The target is a STAS domain-containing protein from Nocardia.

Target sequence: MSSSRELPEPSNRSSMRPMDSLSVLVQREDMRSTAICMGEIDCATADQLYSAVIGALIDHTTETVEIDLTGVTFFGAAGLRVLSRLHDTAQRHSKTVTVDRISPAVRRVLAITGLEQLRHTPVRDGRL

Starting nanobody binder, numbered sequentially along the chain: EVQLVESGGGLVQAGGSLRLSCVASGITLGDDVLAWYRQPPGNERDWVATIVGRLKIYADSVKGRFTVSRDNAKNTLYLQMNSLEPEDTATYYCWDYDNEIWGQGTLVTVSS

Co-folded model of the target and the binder:
Amino acid sequence: MSSSRELPEPSNRSSMRPMDSLSVLVQREDMRSTAICMGEIDCATADQLYSAVIGALIDHTTETVEIDLTGVTFFGAAGLRVLSRLHDTAQRHSKTVTVDRISPAVRRVLAITGLEQLRHTPVRDGRL
Amino acid sequence: EVQLVESGGGLVQAGGSLRLSCVASGITLGDDVLAWYRQPPGNERDWVATIVGRLKIYADSVKGRFTVSRDNAKNTLYLQMNSLEPEDTATYYCWDYDNEIWGQGTLVTVSS
Repeated sequence: MSSSRELPEPSNRSSMRPMDSLSVLVQREDMRSTAICMGEIDCATADQLYSAVIGALIDHTTETVEIDLTGVTFFGAAGLRVLSRLHDTAQRHSKTVTVDRISPAVRRVLAITGLEQLRHTPVRDGRL
Repeated sequence: EVQLVESGGGLVQAGGSLRLSCVASGITLGDDVLAWYRQPPGNERDWVATIVGRLKIYADSVKGRFTVSRDNAKNTLYLQMNSLEPEDTATYYCWDYDNEIWGQGTLVTVSS
């Protein structure tokens, strides 16, 4: 691992009016669904991500939902909370959520928060 | 005023234990993404642990020895540190990722 990790800093996001644009396309292949995300994940769009993935996750034939974040240009604390909620829900339904494909913006946030483990099959505490 | 205040640091023998507290005022921690960092003397601040919802993640160097938790009724984040080693000597800071604020730090010194 590298000898230093970036520290979180107060964000200085652009003052341009945000377009509340996040698109989530869900593609189903047998018992696996992929939620392909494009745009920004912040407090304005996080519920949209959650709703789309939950819709795929609760389908009775779906066993795994992969969230593809390669098209994500901004990823804030609200995104981390959604990912945590989705893993919790998937575990309750005995299903899997993975986040293996991520943009540089998402990678940075996961690295500074130590949440890179969310990219892989999580190691779960068996007790909830 | 919005602030995070760490406490519980001090001098402890190797093998000992300490519990750090980070109390928030002016904000409610709720389900915020919260973390502990530490800065060893003369070194950069390093990540220690993160808590979001029920998820608790630790740096490899502290895994199995440290436990992060929160008590929303007390608006407080905790770090339980067991089996302390001299390499754990550092100033410990809490960070609220949602509100983007640092605490002021509490010094932990582990003697051999």

All structures and binding effects described here are computed predictions, and none has been measured.

## Trial 1: W95D

Binder W95, in CDR3, packs against target P8. Replacing it with aspartate is predicted to impair binding severely, and no reliable pose emerges. A small, charged side chain probably cannot replace the broad nonpolar surface of tryptophan, which may also support the nanobody's own fold.

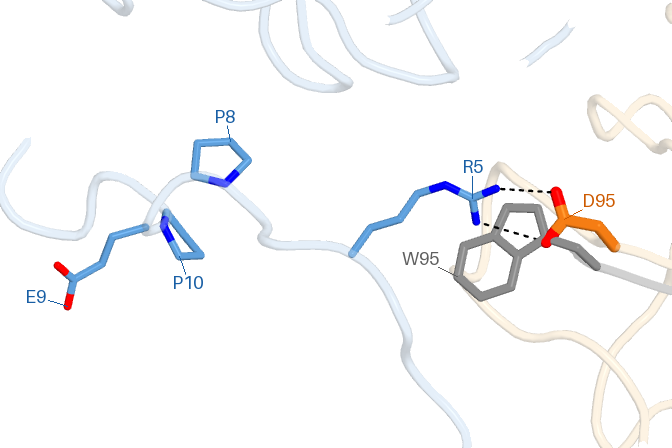
W95D near target R5, P8, E9 and P10, with the old side chain gray, the new one orange and the target's residues blue. Only one of the repeated predictions is pictured each time, with dashes for its possible hydrogen bonds; some don't hold up in repeat predictions, and the text doesn't count them.

## Trial 2: V52P

In CDR2, V52 touches target R81, S84 and L115, and its backbone hydrogen-bonds to S84. The proline variant is inferior by the score. It keeps the S84 and L115 contacts but loses R81, although binder T50 gains packing on target T113. The compact ring probably covers less of this patch.

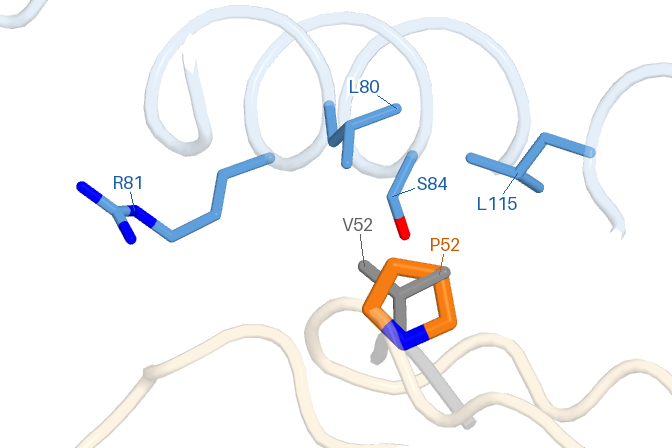
V52P with target L80, R81, S84 and L115.

## Trial 3: D31V

This edit puts valine in place of D31, a CDR1 residue lying against target R81. Predicted binding is greatly impaired, and the complex cannot be modelled with confidence. A likely cause is the loss of a negative charge beside the positive arginine.

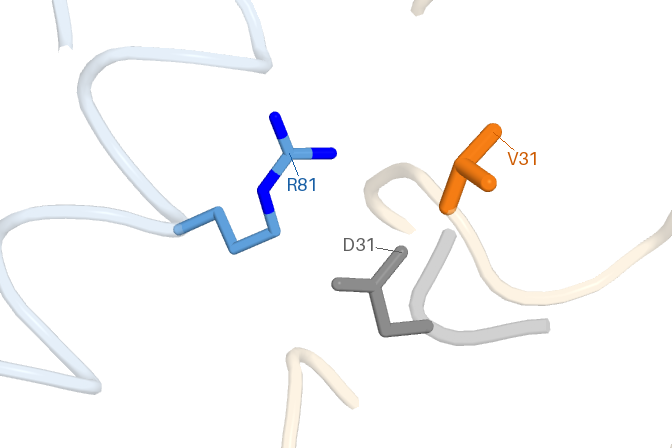
D31V beside target R81.

## Trial 4: I57S

I57, in CDR2, rests on target L115 and Q117. With serine here, the design is far superior by the score and becomes the working design. S57 hydrogen-bonds to the backbone of target G114, and the backbone of binder K56 gains a hydrogen bond to target Q117. A small polar residue seems to let CDR2 settle against this target loop and pair with its exposed polar groups.

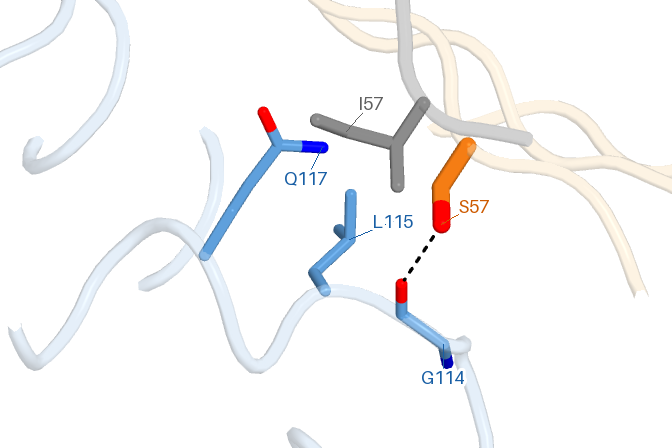
I57S with target G114, L115 and Q117.

## Trial 5: Y97F

Y97F removes the hydroxyl from a CDR3 ring that contacts target P8, A77, L80 and T113. Predicted binding is essentially unchanged, so tyrosine stays for now. Phenylalanine packs on target P8, I112 and T113. The hydroxyl appears dispensable among these largely nonpolar neighbors.

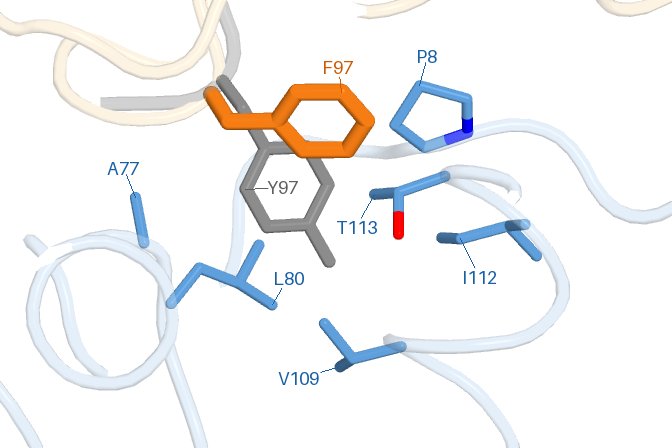
Y97F with target P8, A77, L80, V109, I112 and T113.

## Trial 6: D32N

D32, in CDR1, only grazes target R81. Changing it to asparagine makes no real difference by the score, and the edit is not kept. N32 is just as peripheral, which probably explains why the charge matters little here.

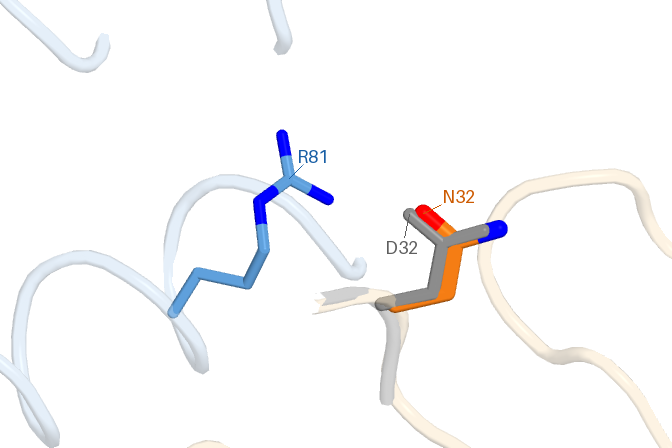
D32N near target R81.

## Trial 7: K56T/Y97F/E100D

Binder K56 bonds to target Q117 through its backbone, and Y97 lies against target P8, A77, L80 and T113. E100, in CDR3, touches target P10 and hydrogen-bonds to S11. Together, the three edits are predicted to improve binding, and all enter the working design.

T56 preserves the backbone bond, F97 packs on target G76, A77, L80, V109 and T113, and binder W95 gains target I112. D100 has no lasting contact, while binder Y37 and R45 let go of the target's L7–P8 stretch. Packing on the helices may thus matter more than holding the N-terminal segment. No single edit can take the credit, and Y97F alone was neutral.

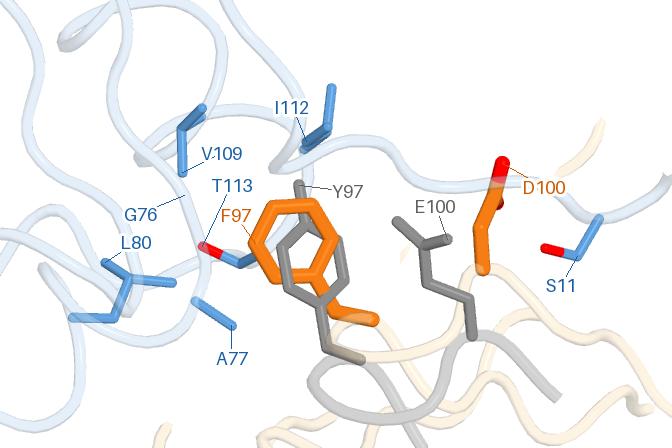
Y97F/E100D with target S11, G76, A77, L80, V109, I112 and T113.

## Trial 8: F97I

Isoleucine now replaces the ring that spans target G76, A77, L80, V109 and T113. The result is inferior by the score. Of those partners, I97 retains only T113, and a regained backbone bond from binder V52 to target S84 does not make up the difference. The site seems to need the reach and flat face of an aromatic ring as well as nonpolar character.

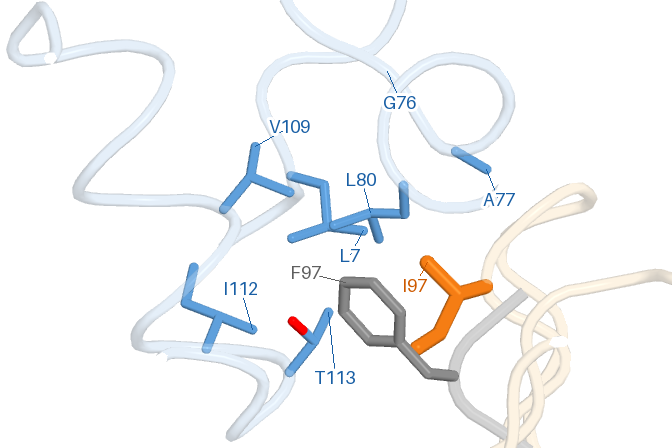
F97I with target L7, G76, A77, L80, V109, I112 and T113.

## Trial 9: L55N/T56Y/D98L

In CDR2, L55 packs on target Q117 and L118, and the T56 backbone bonds to Q117. In CDR3, D98 touches target A77 and forms a salt bridge with R81. The combined edits are predicted to impair binding greatly, leaving no trustworthy pose. Losing the salt bridge, losing leucine's nonpolar surface or adding a bulky tyrosine could each contribute, but their effects cannot be separated.

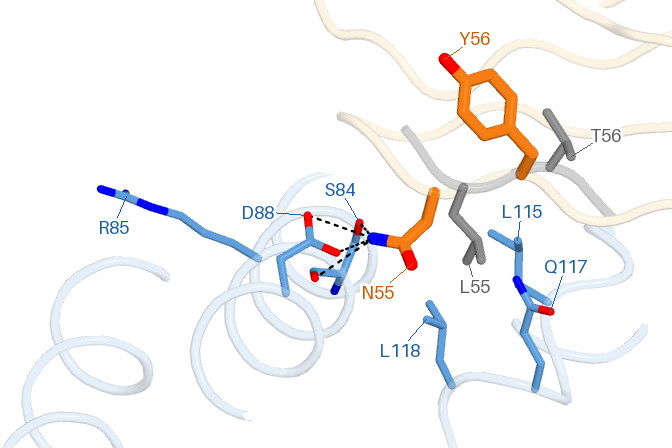
L55N/T56Y with target S84, R85, D88, L115, Q117 and L118.

## Trial 10: D31E/V33I/S57I

In the working design, D31 forms a salt bridge with target R81, nearby V33 packs on target A77 and L80, and S57 hydrogen-bonds to target G114 and Q117. Enlarging all three gives a design far inferior by the score.

E31 holds R81 only through a backbone hydrogen bond, while I33 adds packing on R81. I57 trades serine's bonds for packing on target L115 and Q117, and binder L55 and T56 both lose Q117. Because this reverses the edit of trial 4, position 57 probably explains much of the decline, though the lost salt bridge may add to it.

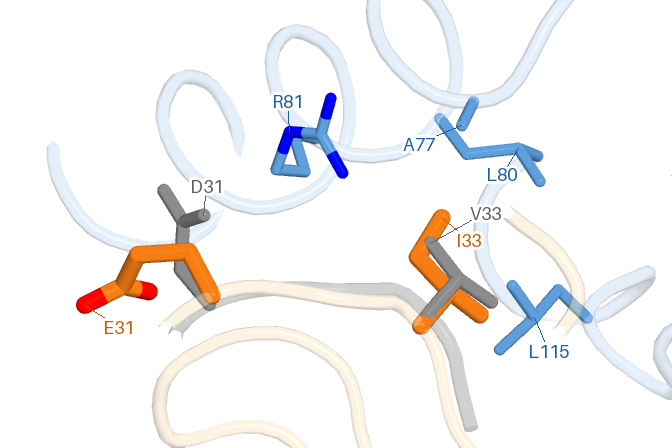
D31E/V33I with target A77, L80, R81 and L115.

## Trial 11: D32N

D32N is tried on the updated working design, where the aspartate still only brushes target R81. Predicted binding holds about level, and D32 remains. Asparagine again makes minimal contact, consistent with a position at the margin of the interface.

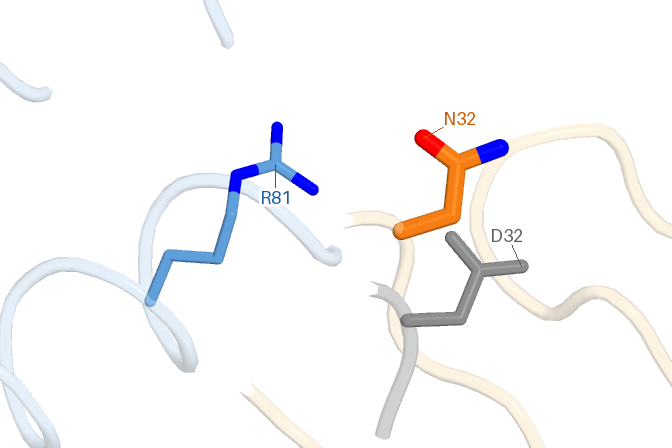
D32N beside target R81.

## Trial 12: V52L

V52L lengthens the side chain lying against target R81, S84 and L115. The edit is predicted to improve binding and joins the working design. L52 keeps all three partners and also reaches target L80, and binder D31 gains a backbone hydrogen bond to R81. Leucine probably fills the space between target L80 and L115 more fully, outweighing the loss of two contacts, binder V33 with target A77 and binder S57 with target Q117.

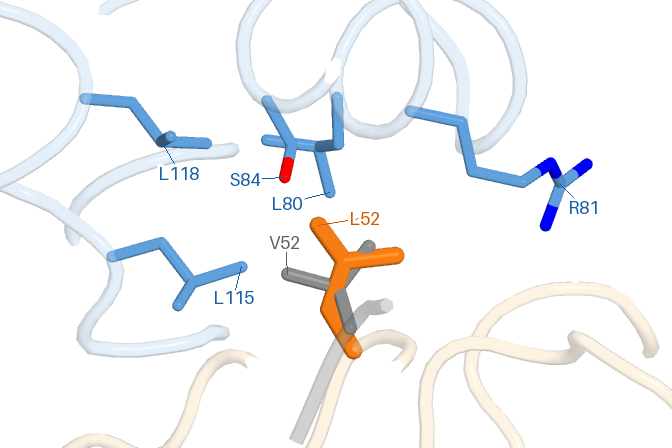
V52L with target L80, R81, S84, L115 and L118.

## Trial 13: L52V/T56K/S57K

These edits all fall in CDR2, where L52 covers target L80, R81, S84 and L115, and T56 and S57 hydrogen-bond to target Q117 and G114, respectively. By the score, the variant is greatly inferior.

V52 no longer reaches L80, K56 makes no stable contact, and K57 leans on L115 without bonding to G114. Binder L55 also loses Q117. Lysine at 56 bonded to Q117 when serine was its neighbor, so bulk at 57 is a plausible culprit, compounded by the return to valine.

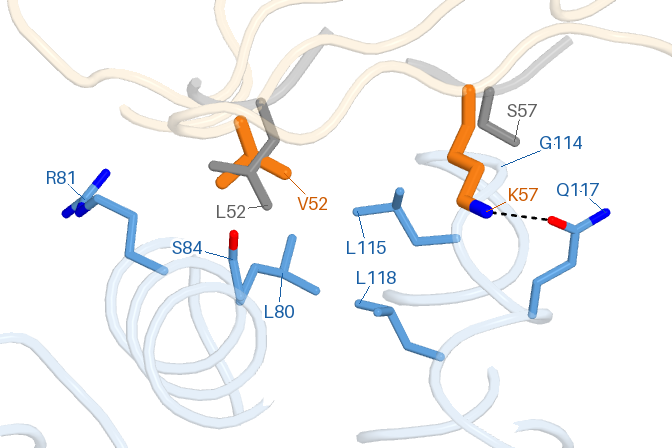
L52V/S57K with target L80, R81, S84, G114, L115, Q117 and L118.

## Trial 14: D31N/V33I/L52V

D31 holds target R81 through packing, a salt bridge and a backbone hydrogen bond, while V33 and L52 both touch target L80. Editing the three together impairs predicted binding.

Neutral N31 keeps only the backbone bond, I33 adds target A77, and V52 withdraws from L80. Binder S57 regains its bond to target Q117. Reversing trial 12 could account for the decline by itself, so the cost of removing the charge is uncertain.

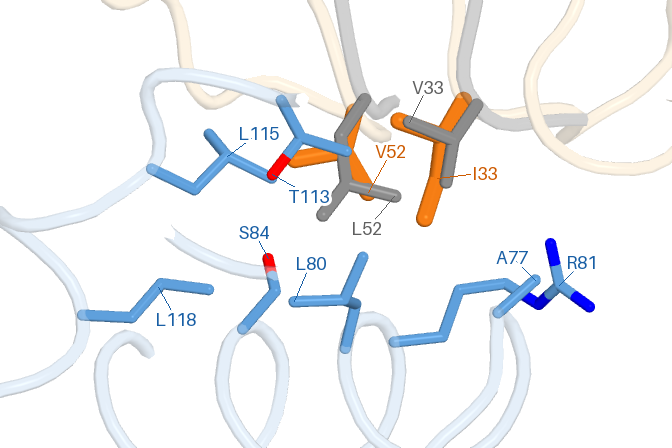
V33I/L52V with target A77, L80, R81, S84, T113, L115 and L118.

## Trial 15: F97Q

F97 currently sits against target A77, L80, V109 and T113. Glutamine in its place is predicted to impair binding. Q97 touches only A77, and extra packing by binder V33, T50 and L55 does not compensate. A flexible, polar side chain probably suits this nonpolar patch poorly, and the result again points to a need for a ring.

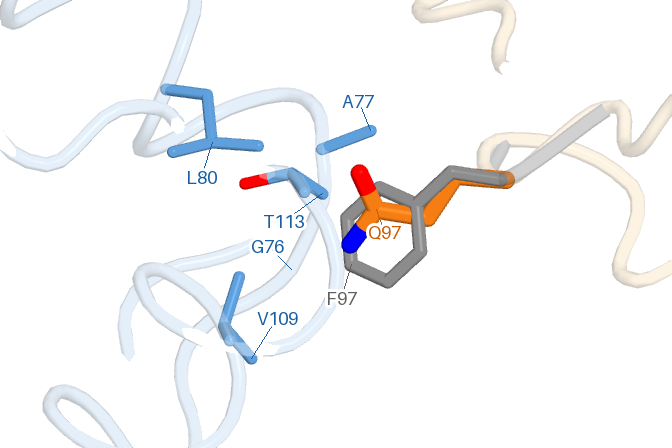
F97Q with target G76, A77, L80, V109 and T113, the old binder overlaid on the new pose.

## Trial 16: L55V

L55V shortens the side chain that packs on target Q117 and L118. The two designs are comparable by the score, and leucine stays. V55 keeps Q117 but loses L118, suggesting that the latter contact contributes little.

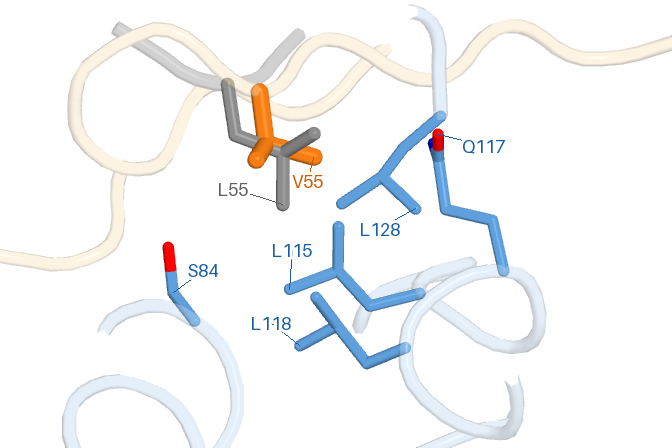
L55V with target S84, L115, Q117, L118 and L128.

## The resulting design

The best design is the one from trial 12, carrying V52L/K56T/I57S/Y97F/E100D. It is far superior to the starting nanobody by the score, and its interface is predicted with confidence.

Final sequence: EVQLVESGGGLVQAGGSLRLSCVASGITLGDDVLAWYRQPPGNERDWVATILGRLTSYADSVKGRFTVSRDNAKNTLYLQMNSLEPEDTATYYCWDFDNDIWGQGTLVTVSS

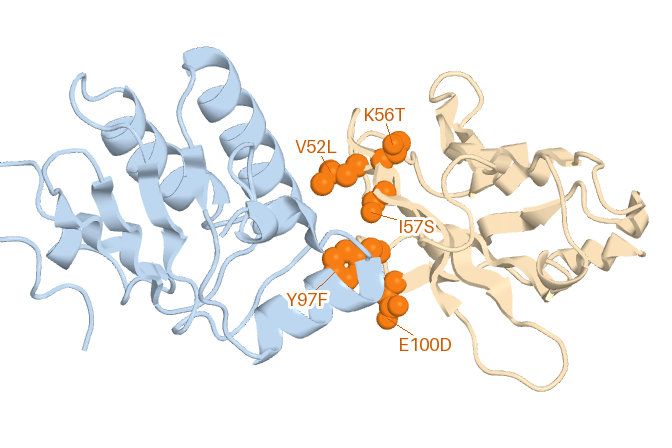
The whole final complex, with the target pale blue, the binder pale orange and the side chains that differ from the start as orange spheres.

## What the target wants

The predictions favor two nonpolar anchors on the binder: an aromatic ring at 97, against target A77, L80, V109 and T113, and leucine at 52, between target L80 and L115. They also favor keeping W95, which ends up against target I112.

Polar contacts surround these anchors. Binder D31 and D98 both pair with target R81, although D98 was never changed alone. Serine at 57, the clearest single gain, bonds to the backbone of target G114, while the backbone at 56 bonds to target Q117. Binder Y37, W47 and T50, all untested, bond to the target backbone at I112 and T113.

The predictions argue against bulky residues at 57, nonaromatic ones at 97, proline or valine at 52, valine at 31 and aspartate at 95. Asparagine at 32 and valine at 55 are tolerated but bring no predicted gain.